# Designing an antibody against CsgC

The target is CsgC, a curli assembly protein from Enterobacteriaceae. The binding site spreads across its β-strands, mixing small hydrophobic patches with polar and charged side chains. The binder is an antibody Fv, with each chain numbered sequentially.

Target sequence: MYTMVLLAALSNQIVFDAQQQGSVWTVVPQVLLAQDCECQIQVEAVRKGSSGNSNTRQRSQAHIKGNAPFQVSRLAINVEPGDDLIIKVSVSDGKTVNLTQQWSPPGTL

Starting design: VH: QVQLQQSGAELVRPGTSVKISCKASGYTVTNLFTGWVKQRPGHGLEWIGDIFFGLDFANYNEKFKGKATLTADTSSSTAYMQLSSLTSEDSAVYFCATDDFFQDYWGQGTTLTVSS VL: DIQMTQSSSSFSVSLGDRTTITCKASEDINANFAWFQQKPGNAPRLLISGPGYLHTGVPSRFSGSGSGKDYTLSITSLQTEDVATYYCQQTRQYPWTFGGGTKLEIK

Here is the predicted structure of the unmutated complex.
């Protein structure tokens, strides 16, 4: 009981707040860390679709406060039926923080 | 143990084609980029392009479009680069490398010599 | 394309000394940047990403800094195993581009 509450409070994680309106997905990756971090963040968005392919990869440095959600970015991406989309977020300080998580629209991949 | 194992050295004639392989082991290649880099003797590094396993999606340096063709086979964890219409300027060492944020793995290099 | 310029092609430095290698981008790359080390006969090895993220297994005598267009690699207390060529790379915009390299030699 006490240990479970403490572990949940200390969990490092990346979560995706994703909403769809029509063919557009709005995706907000959020980072929750147990401690303050001078972290590197990489956001990759890879889309393969009938109207073309796109790829973005951006790396940045951020001050992430512990125990508060950190909003990495806000992505608005048009996804047609048959398109593939992968959003991958990586966070690291080169020591104890090493996280990666990916997201795809439901029913793909 | 993570490893990128490239195919062996090639000695070929001008005008031919060559296909270099890069087999990954010790990690999952799916939804990762694998990049290709050219290094001529005594020169720096040139990025040729990369390929995304899983979607078979490649990006090319414009300088190498028409010269290089990148493919990947996820089931064998192997990336391939084909170089066509070879000339002496294609003589170089070619590396494959992961483009992974946390990990930096490079193949051992493949020496290509194009001679008449 | 974003051009990466390393102003010096080579340095001669004494063991134990501090040295600094610089790299300049032709436009703001917002820390989408890396330093690589390459020894003769080997593949390159990632040392630093962003302005100063030191990768696993890289000795703490290596450090990086910079922002915008200007980036530096510092090596303190130089060791014999640090003899190598050092390349910078931008990952802001395709195609990725490398600097011309800086060869570090021991006096």
């Amino acid at each position: 009981m006490y240990t479970m509450v403490l572990l949940a409070a200390l969990s490092n994680q990346i979560v995706f707040d994703a909403q769809q309106q029509g063919s557009v997905w709005t995706v907000v990756p959020q980072v929750l860390l147990a401690q303050d971090c001078e972290c590197q963040i990489q956001v990759e968005a890879v889309r393969k679709g009938s109207s073309g392919n796109s790829n973005t990869r951006q790396r940045s440095q951020a001050h992430i406060k512990g125990n508060a959600p950190f909003q990495v970015s806000r992505l608005a991406i048009n996804v047609e039926p048959g398109d593939d989309l992968i959003i991958k977020v990586s966070v690291s300080d080169g020591k104890t923080v090493n996280l990666t998580q990916q997201w795809s629209p439901p029913g793909t991949l | 143990q993570v490893q990128l194992q490239q195919s062996g050295a090639e000695l070929v004639r001008p005008g031919t084609s060559v296909k270099i392989s890069c087999k990954a082991s010790g990690y999952t290649v799916t939804n990762l980029f694998t990049g290709w880099v050219k290094q001529r003797p005594g020169h720096g590094l040139e990025w040729i392009g990369d390929i995304f396993f899983g979607l078979d999606f490649a990006n090319y340096n414009e300088k190498f479009k028409g010269k290089a063709t990148l493919t990947a086979d996820t089931s064998s964890s192997t990336a391939y680069m084909q170089l066509s219409s070879l000339t002496s300027e294609d003589s170089a060492v070619y590396f494959c490398a992961t483009d992974d944020f946390f990990q930096d793995y490079w193949g051992q290099g493949t020496t290509l010599t194009v001679s008449s | 394309d974003i051009q990466m310029t390393q102003s010096s092609s080579s340095f001669s430095v004494s063991l134990g000394d501090r040295t600094t290698i610089t790299c300049k981008a032709s436009e703001d790359i917002n820390a989408n940047f890396a330093w690589f080390q390459q020894k003769p006969g080997n593949a390159p090895r990632l040392l630093i990403s962003g302005p100063g993220y030191l990768h696993t297994g890289v000795p703490s005598r290596f450090s990086g800094s910079g922002s915008g267009k200007d980036y530096t690699l510092s090596i303190t207390s130089l060791q014999t195993e640090d003899v190598a060529t050092y390349y910078c790379q931008q990952t802001r915009q395709y195609p990725w581009t490398f600097g011309g390299g800086t060869k570090l030699e021991i006096k």

All structures and outcomes here are computed predictions, untested by experiment. Each trial is compared with the reference, the best design so far. Binder residues are marked heavy or light, and unmarked residues belong to CsgC.

## Trial 1

Problem: What does heavy Phe33→Thr / heavy Asp56→Glu / light Gly50→Ala do, in CDR-H1, H2 and L2?

Solution: It is predicted to impair binding severely. In the reference, heavy Phe33 rests against Val46 and Asn55, while heavy Asp56 only grazes Lys48 and light Gly50 grazes Gln40. The variant cannot be placed reliably. Losing the ring that covers Val46 is a plausible cause, though the three mutations cannot be separated.

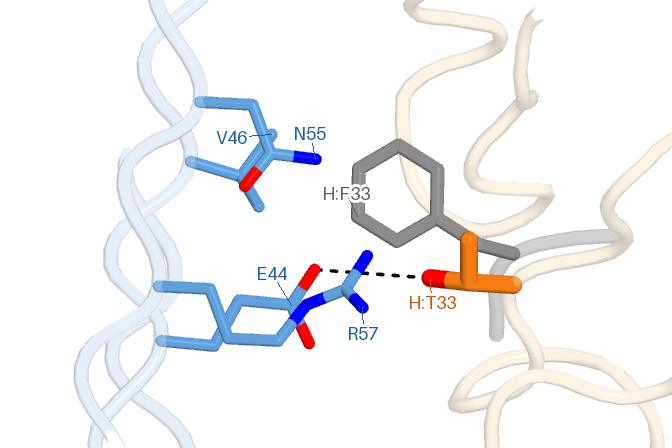
Heavy Phe33→Thr near Glu44, Val46, Asn55 and Arg57, with the old side chain gray, the new one orange and target residues blue. These views use one predicted model apiece and draw its polar contacts as dashes; some don't hold up in repeat predictions, and the text doesn't count them.

## Trial 2

Problem: How does heavy Phe52→Met / heavy Phe57→His / light Tyr53→Asn fare, in CDR-H2 and L2?

Solution: The variant is far inferior by the score, and its docking is uncertain. Heavy Phe52 originally covers Val46 and Ile86, heavy Phe57 spans Val46 and Asn53 through Asn55, and light Tyr53 meets Gln40 and Asp93. More flexible or polar replacements probably sacrifice too much packing together.

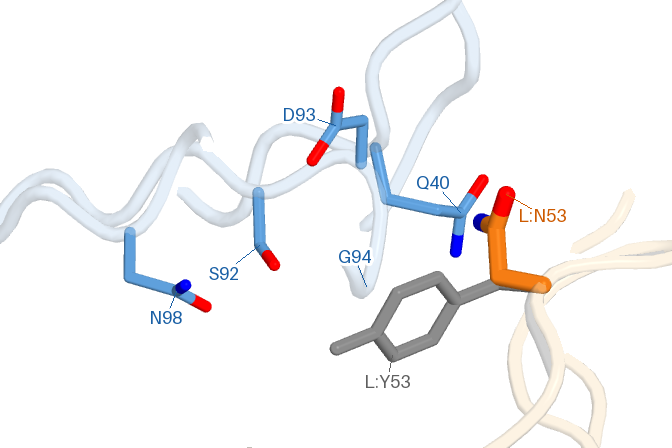
Light Tyr53→Asn, overlaid on the earlier pose, near Gln40, Ser92, Asp93 and Gly94.

## Trial 3

Problem: What follows from heavy Phe52→Ser / light Tyr53→Phe, in the same loops?

Solution: A much weaker binder is expected, with no dependable binding geometry. Light position 53 keeps the ring that lay against Gln40 and Asp93, losing only a hydroxyl. Serine is too small and polar to replace heavy Phe52 over Val46 and Ile86, making it the likelier culprit.

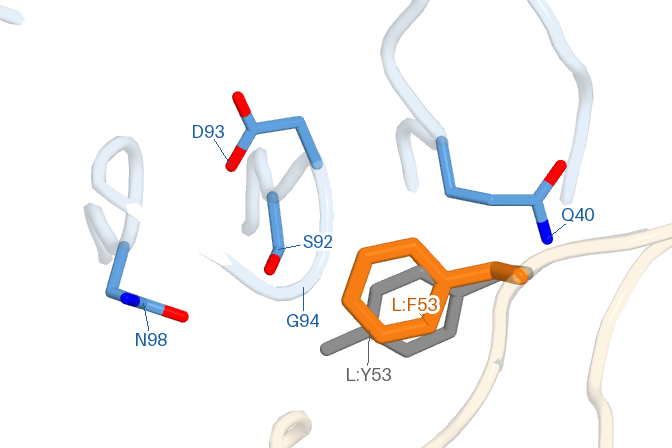
Light Tyr53→Phe, overlaid on the earlier pose, near Gln40, Ser92, Asp93 and Gly94.

## Trial 4

Problem: What is the effect of heavy Phe101→Thr / light Pro51→Ser, in CDR-H3 and L2?

Solution: The pair is predicted to destabilize the complex greatly, leaving its arrangement unresolved. Heavy Phe101 lies across Gln40, Gln42, Arg59, Ser90 and Ser92 in the reference, and light Pro51 touches Gln61. Threonine offers less nonpolar surface and serine frees a backbone that proline restrains, so either could contribute.

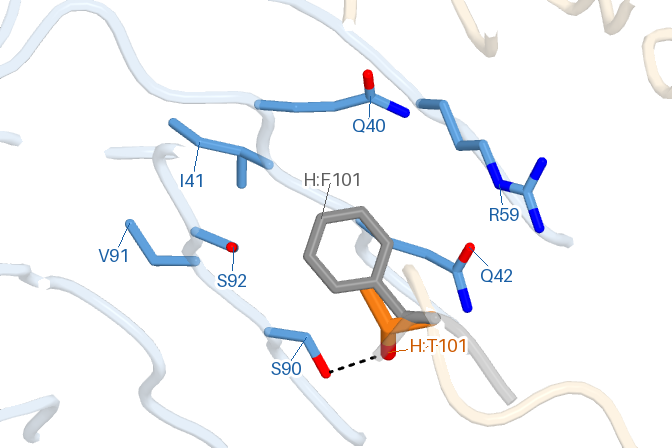
Heavy Phe101→Thr among Gln40, Gln42, Arg59, Ser90 and Ser92.

## Trial 5

Problem: What happens with light Asn32→Tyr / light Ser49→Tyr, in CDR-L1 and the framework?

Solution: Predicted binding diminishes sharply. Light Asn32 originally hydrogen-bonds to the backbone of Arg59, and light Ser49 skims Gln40 and Arg59. No trustworthy placement emerges for the variant, perhaps because two large rings crowd this region and displace that bond.

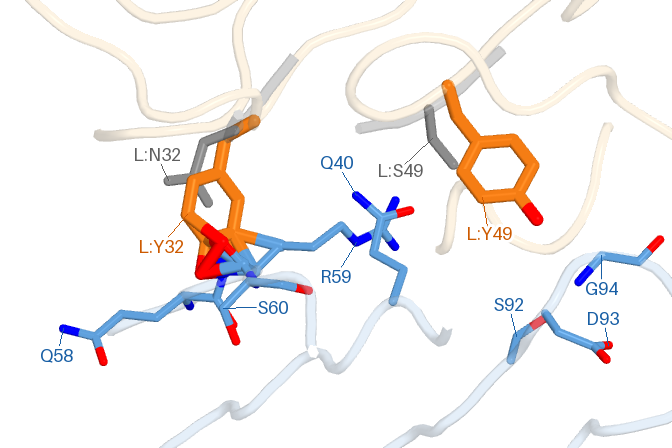
Light Asn32→Tyr / light Ser49→Tyr near Gln40, Gln58, Arg59 and Ser60.

## Trial 6

Problem: How does heavy Asp99→Gln / light Ser49→Glu / light Pro51→Gln compare, in CDR-H3, the framework and CDR-L2?

Solution: It is far inferior by the score and docks without confidence, so the starting design remains the reference. Neutral glutamine cannot reproduce the salt bridge from heavy Asp99 to Arg57. Longer side chains also replace light Ser49, beside Gln40 and Arg59, and light Pro51, against Gln61. Lost charge pairing and crowding are both possible causes.

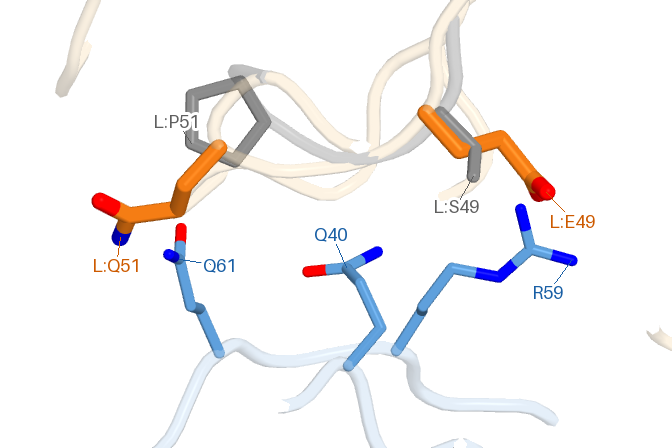
Light Ser49→Glu / light Pro51→Gln, overlaid on the earlier pose, near Gln40, Arg59 and Gln61.

## Trial 7

Problem: What comes of heavy Leu32→Asn / light Tyr53→Phe, in CDR-H1 and L2?

Solution: The pair is predicted to improve binding and becomes the reference. Heavy Leu32 hardly reaches Lys88, whereas asparagine hydrogen-bonds to it, a natural pairing of amide and amine. Light Phe53 keeps Gln40 and Asp93 and adds packing against Ser92 and Gly94. Either may help, and the result strengthens the suspicion that heavy Ser52 causes the loss in trial 3.

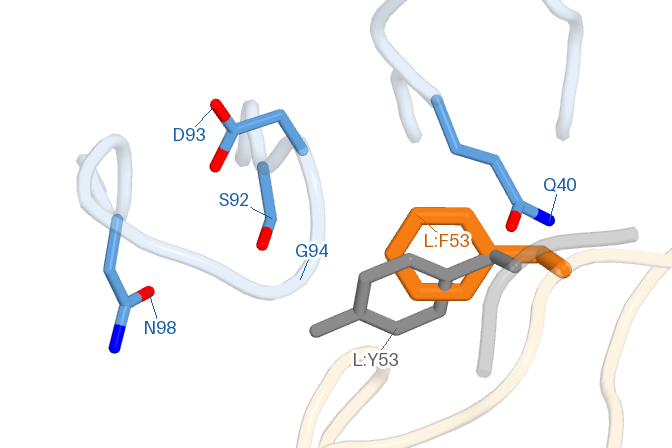
Light Tyr53→Phe beside Gln40, Ser92, Asp93 and Gly94.

## Trial 8

Problem: What does heavy Asn31→Leu / heavy Phe101→Leu do, in CDR-H1 and H3?

Solution: This variant is expected to be a weaker binder. Heavy Leu31 retains Ile86 and reaches Gln102 and Leu109, but the asparagine's backbone hydrogen bond with Lys88 disappears. Heavy Leu101 keeps Arg59 while losing Gln40, Gln42 and Ser90. The added nonpolar contact apparently fails to offset these losses.

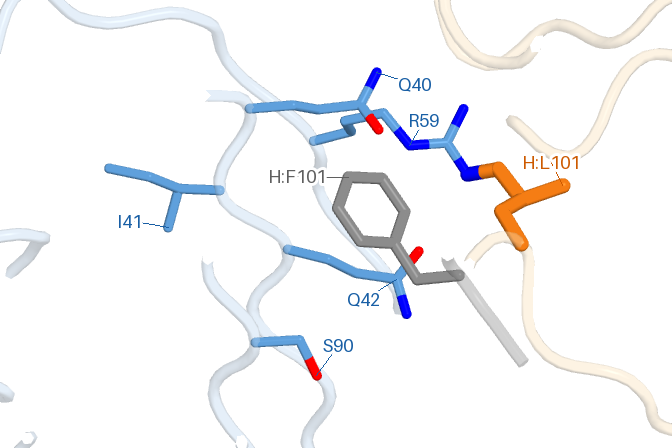
Heavy Phe101→Leu near Gln40, Gln42, Arg59 and Ser90.

## Trial 9

Problem: How does heavy Val29→Phe / light Asn32→Ala fare, in CDR-H1 and L1?

Solution: It is inferior by the score. Heavy position 29 makes no lasting contact either way, and alanine gives up light Asn32's faint touch on Gln58 and Arg59. Heavy Asn31 trades packing on Ile86 for a hydrogen bond to Gln102, while heavy Leu55 gains Ile86 and heavy Asn59 bonds to Asn55. These mixed changes do not explain the decline.

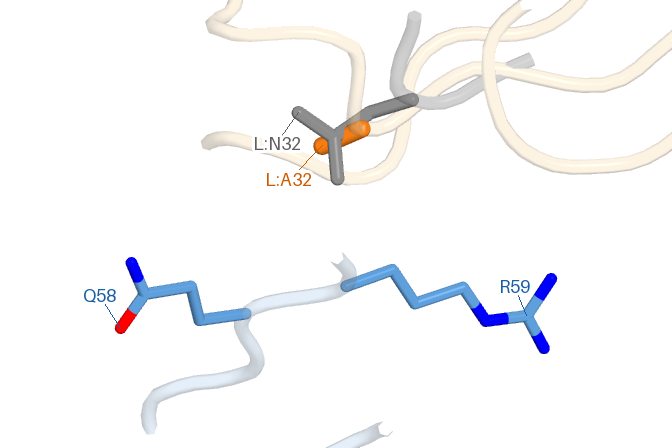
Light Asn32→Ala beside Gln58 and Arg59.

## Trial 10

Problem: What follows from heavy Asn31→Leu / heavy Asp99→Glu / heavy Phe101→Leu, in CDR-H1 and H3?

Solution: The combination is predicted to destabilize the complex. The longer acid at heavy 99 pairs with Arg59 instead of Arg57, and heavy Leu101 leaves the phenylalanine's site around Gln40 for Asn98, Leu99 and Thr100. Heavy Leu31 keeps the backbone bond to Lys88 but exchanges Ile86 for Gln102. The interface seems to shift into a poorer fit, despite extra packing by heavy Leu55 and heavy Phe102.

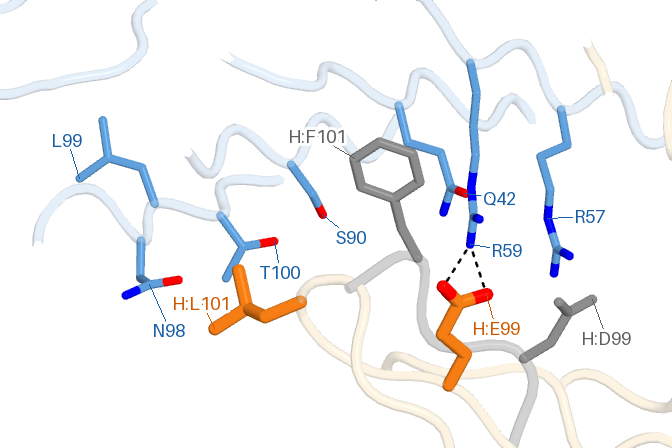
Heavy Phe101→Leu / heavy Asp99→Glu, with the old binder overlaid on the new pose, near Arg57, Arg59, Asn98, Leu99 and Thr100.

## Trial 11

Problem: What happens with heavy Asp56→Thr / heavy Asp99→Trp / light Thr56→Leu, in CDR-H2, H3 and L2?

Solution: These mutations are predicted to diminish binding. Heavy 56 and light 56 still only brush Lys48 and Gly94, respectively. Heavy Trp99 has a backbone hydrogen bond to Arg57 in place of the salt bridge. Heavy Phe33 also loses Glu44, and heavy Phe57 loses Asn55. Together with trials 6 and 10, this suggests that Arg57 favors a short acidic partner.

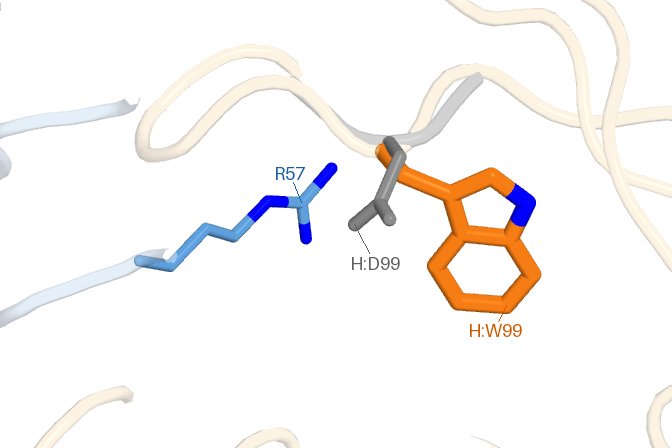
Heavy Asp99→Trp beside Arg57.

## Trial 12

Problem: What is the effect of heavy Phe101→Leu / light Trp96→Tyr, in CDR-H3 and L3?

Solution: Predicted binding is essentially unchanged, and the reference stays. Heavy Leu101 retains Gln40, Gln42 and Ser90, swapping Arg59 for Ser92. Light Tyr96 hydrogen-bonds to Arg57, where tryptophan only packs. Leucine is thus tolerated at heavy 101 in this setting, which casts suspicion on heavy Leu31 in trials 8 and 10.

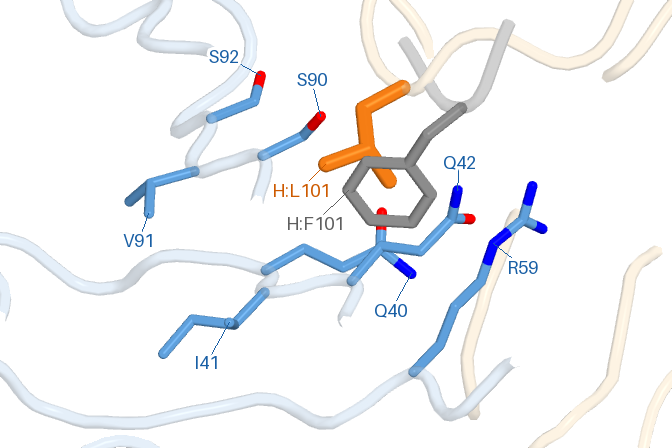
Heavy Phe101→Leu among Gln40, Gln42, Arg59, Ser90 and Ser92.

## Trial 13

Problem: How does heavy Leu55→Glu / light Arg92→Gln compare, in CDR-H2 and L3?

Solution: The pair is predicted to impair binding. Heavy Leu55 lies against Lys48 and Asp84. Glutamate touches Leu109 instead and brings its negative charge close to Asp84, probably causing repulsion. Light position 92 loses a marginal contact with Gln58. Heavy Phe102 gains Gln40, but heavy Phe33 lets go of Glu44 and light Trp96 of Arg57.

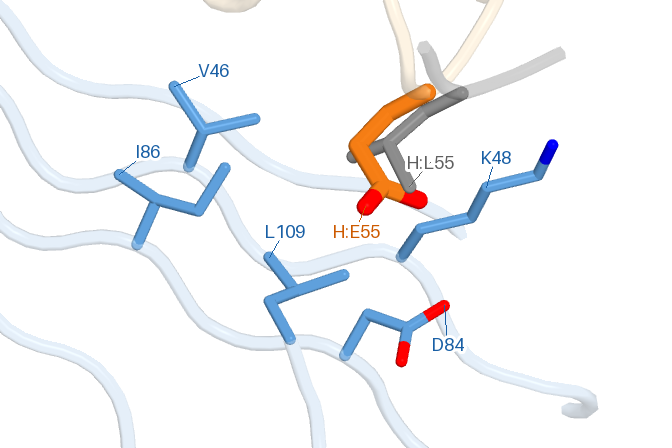
Heavy Leu55→Glu near Val46, Lys48, Asp84, Ile86 and Leu109.

## Trial 14

Problem: What comes of heavy Phe57→Val / light Ala31→Asn / light Trp96→Tyr, in CDR-H2, L1 and L3?

Solution: A stronger binder is expected, and all three mutations enter the reference. Heavy Val57 keeps Val46 and Asn53, drops Ser54 and Asn55, and gains Lys48, so a compact hydrophobic side chain seems sufficient. Light Tyr96 adds a hydrogen bond to the packing on Arg57, while light 31 has no consistent contact before or after. Heavy Asn31 gains a bond to Gln102, and heavy Leu55 reaches Ile86. No single mutation can claim the credit.

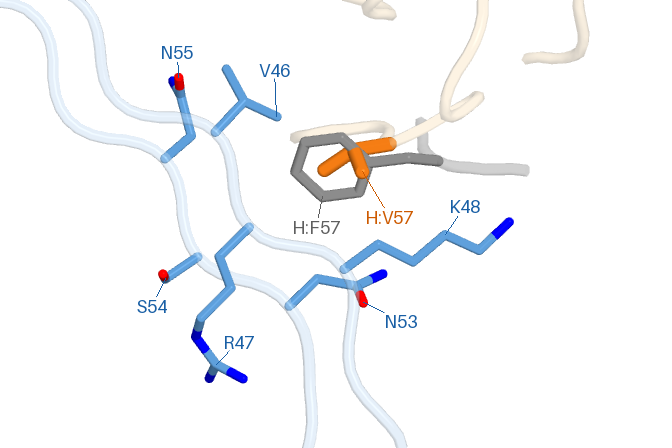
Heavy Phe57→Val near Val46, Lys48, Asn53, Ser54 and Asn55.

## Trial 15

Problem: What does heavy Phe101→Leu / light Thr91→Leu do, in CDR-H3 and L3?

Solution: The pair is predicted to boost binding and is carried forward. Heavy Phe101 covers Gln40 through Gln42, Arg59 and Ser90 through Ser92, whereas leucine merely skims Gln40 and Gln42. Light 91, previously out of steady contact, now packs against Arg59 and makes a backbone hydrogen bond with it. Light Tyr96 loses Arg57, and heavy Val57 loses Lys48. The new hold on Arg59 may outweigh these losses, though neither mutation is tested alone.

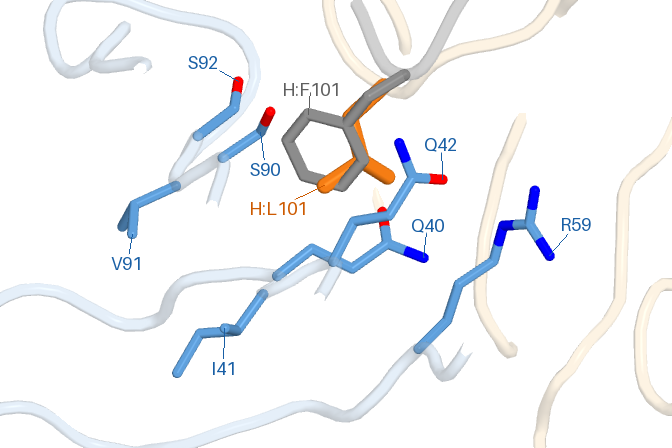
Heavy Phe101→Leu near Gln40, Gln42, Arg59, Ser90 and Ser92.

## The resulting design

The best design combines the mutations of trials 7, 14 and 15. It is far superior to the start by the score, and its interface is modelled with confidence.

Final design: VH: QVQLQQSGAELVRPGTSVKISCKASGYTVTNNFTGWVKQRPGHGLEWIGDIFFGLDVANYNEKFKGKATLTADTSSSTAYMQLSSLTSEDSAVYFCATDDLFQDYWGQGTTLTVSS VL: DIQMTQSSSSFSVSLGDRTTITCKASEDINNNFAWFQQKPGNAPRLLISGPGFLHTGVPSRFSGSGSGKDYTLSITSLQTEDVATYYCQQLRQYPYTFGGGTKLEIK

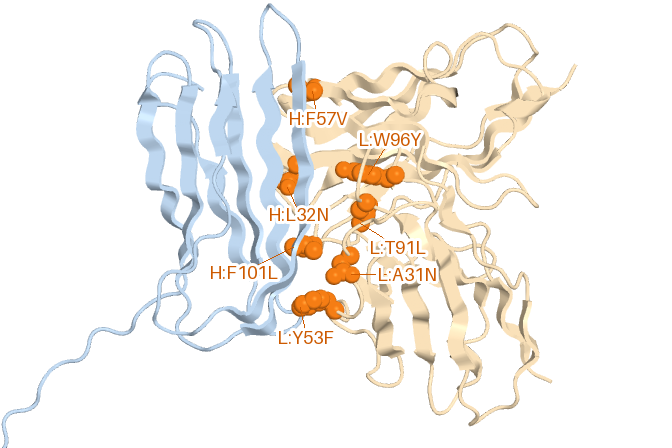
The final complex, with CsgC pale blue, the binder pale orange and side chains that differ from the start as orange spheres.

## What CsgC wants from a binder

Because the mutations come in groups, these preferences are inferences. The predictions favor hydrophobic cover over Val46 and Ile86, shared among aromatic rings at heavy 33 and 52, leucine at heavy 55 and valine at heavy 57. Heavy Phe102 covers Ser90 through Ser92, and light Phe53 and Pro51 cover the region from Glu38 to Gln40 and Gln61. Heavy 101 can shrink to leucine, most favorably alongside light Leu91.

Around that packing, the predictions favor matched polar partners. Heavy Asp50 and Asp99 form salt bridges with Arg57, heavy Asn31 and Asn32 bond to Lys88, and light Asn32 and Leu91 engage Arg59. Further hydrogen bonds link light Asn31 to Gln61, light Ser49 to Gln40, light Thr56 to the Gly94 backbone and light Tyr94 to Asn55.

The predictions argue against small polar residues at heavy 33, 52 and 101, an acid beside Asp84, bulky side chains at light 32 and 49, and replacing heavy Asn31 or Asp99.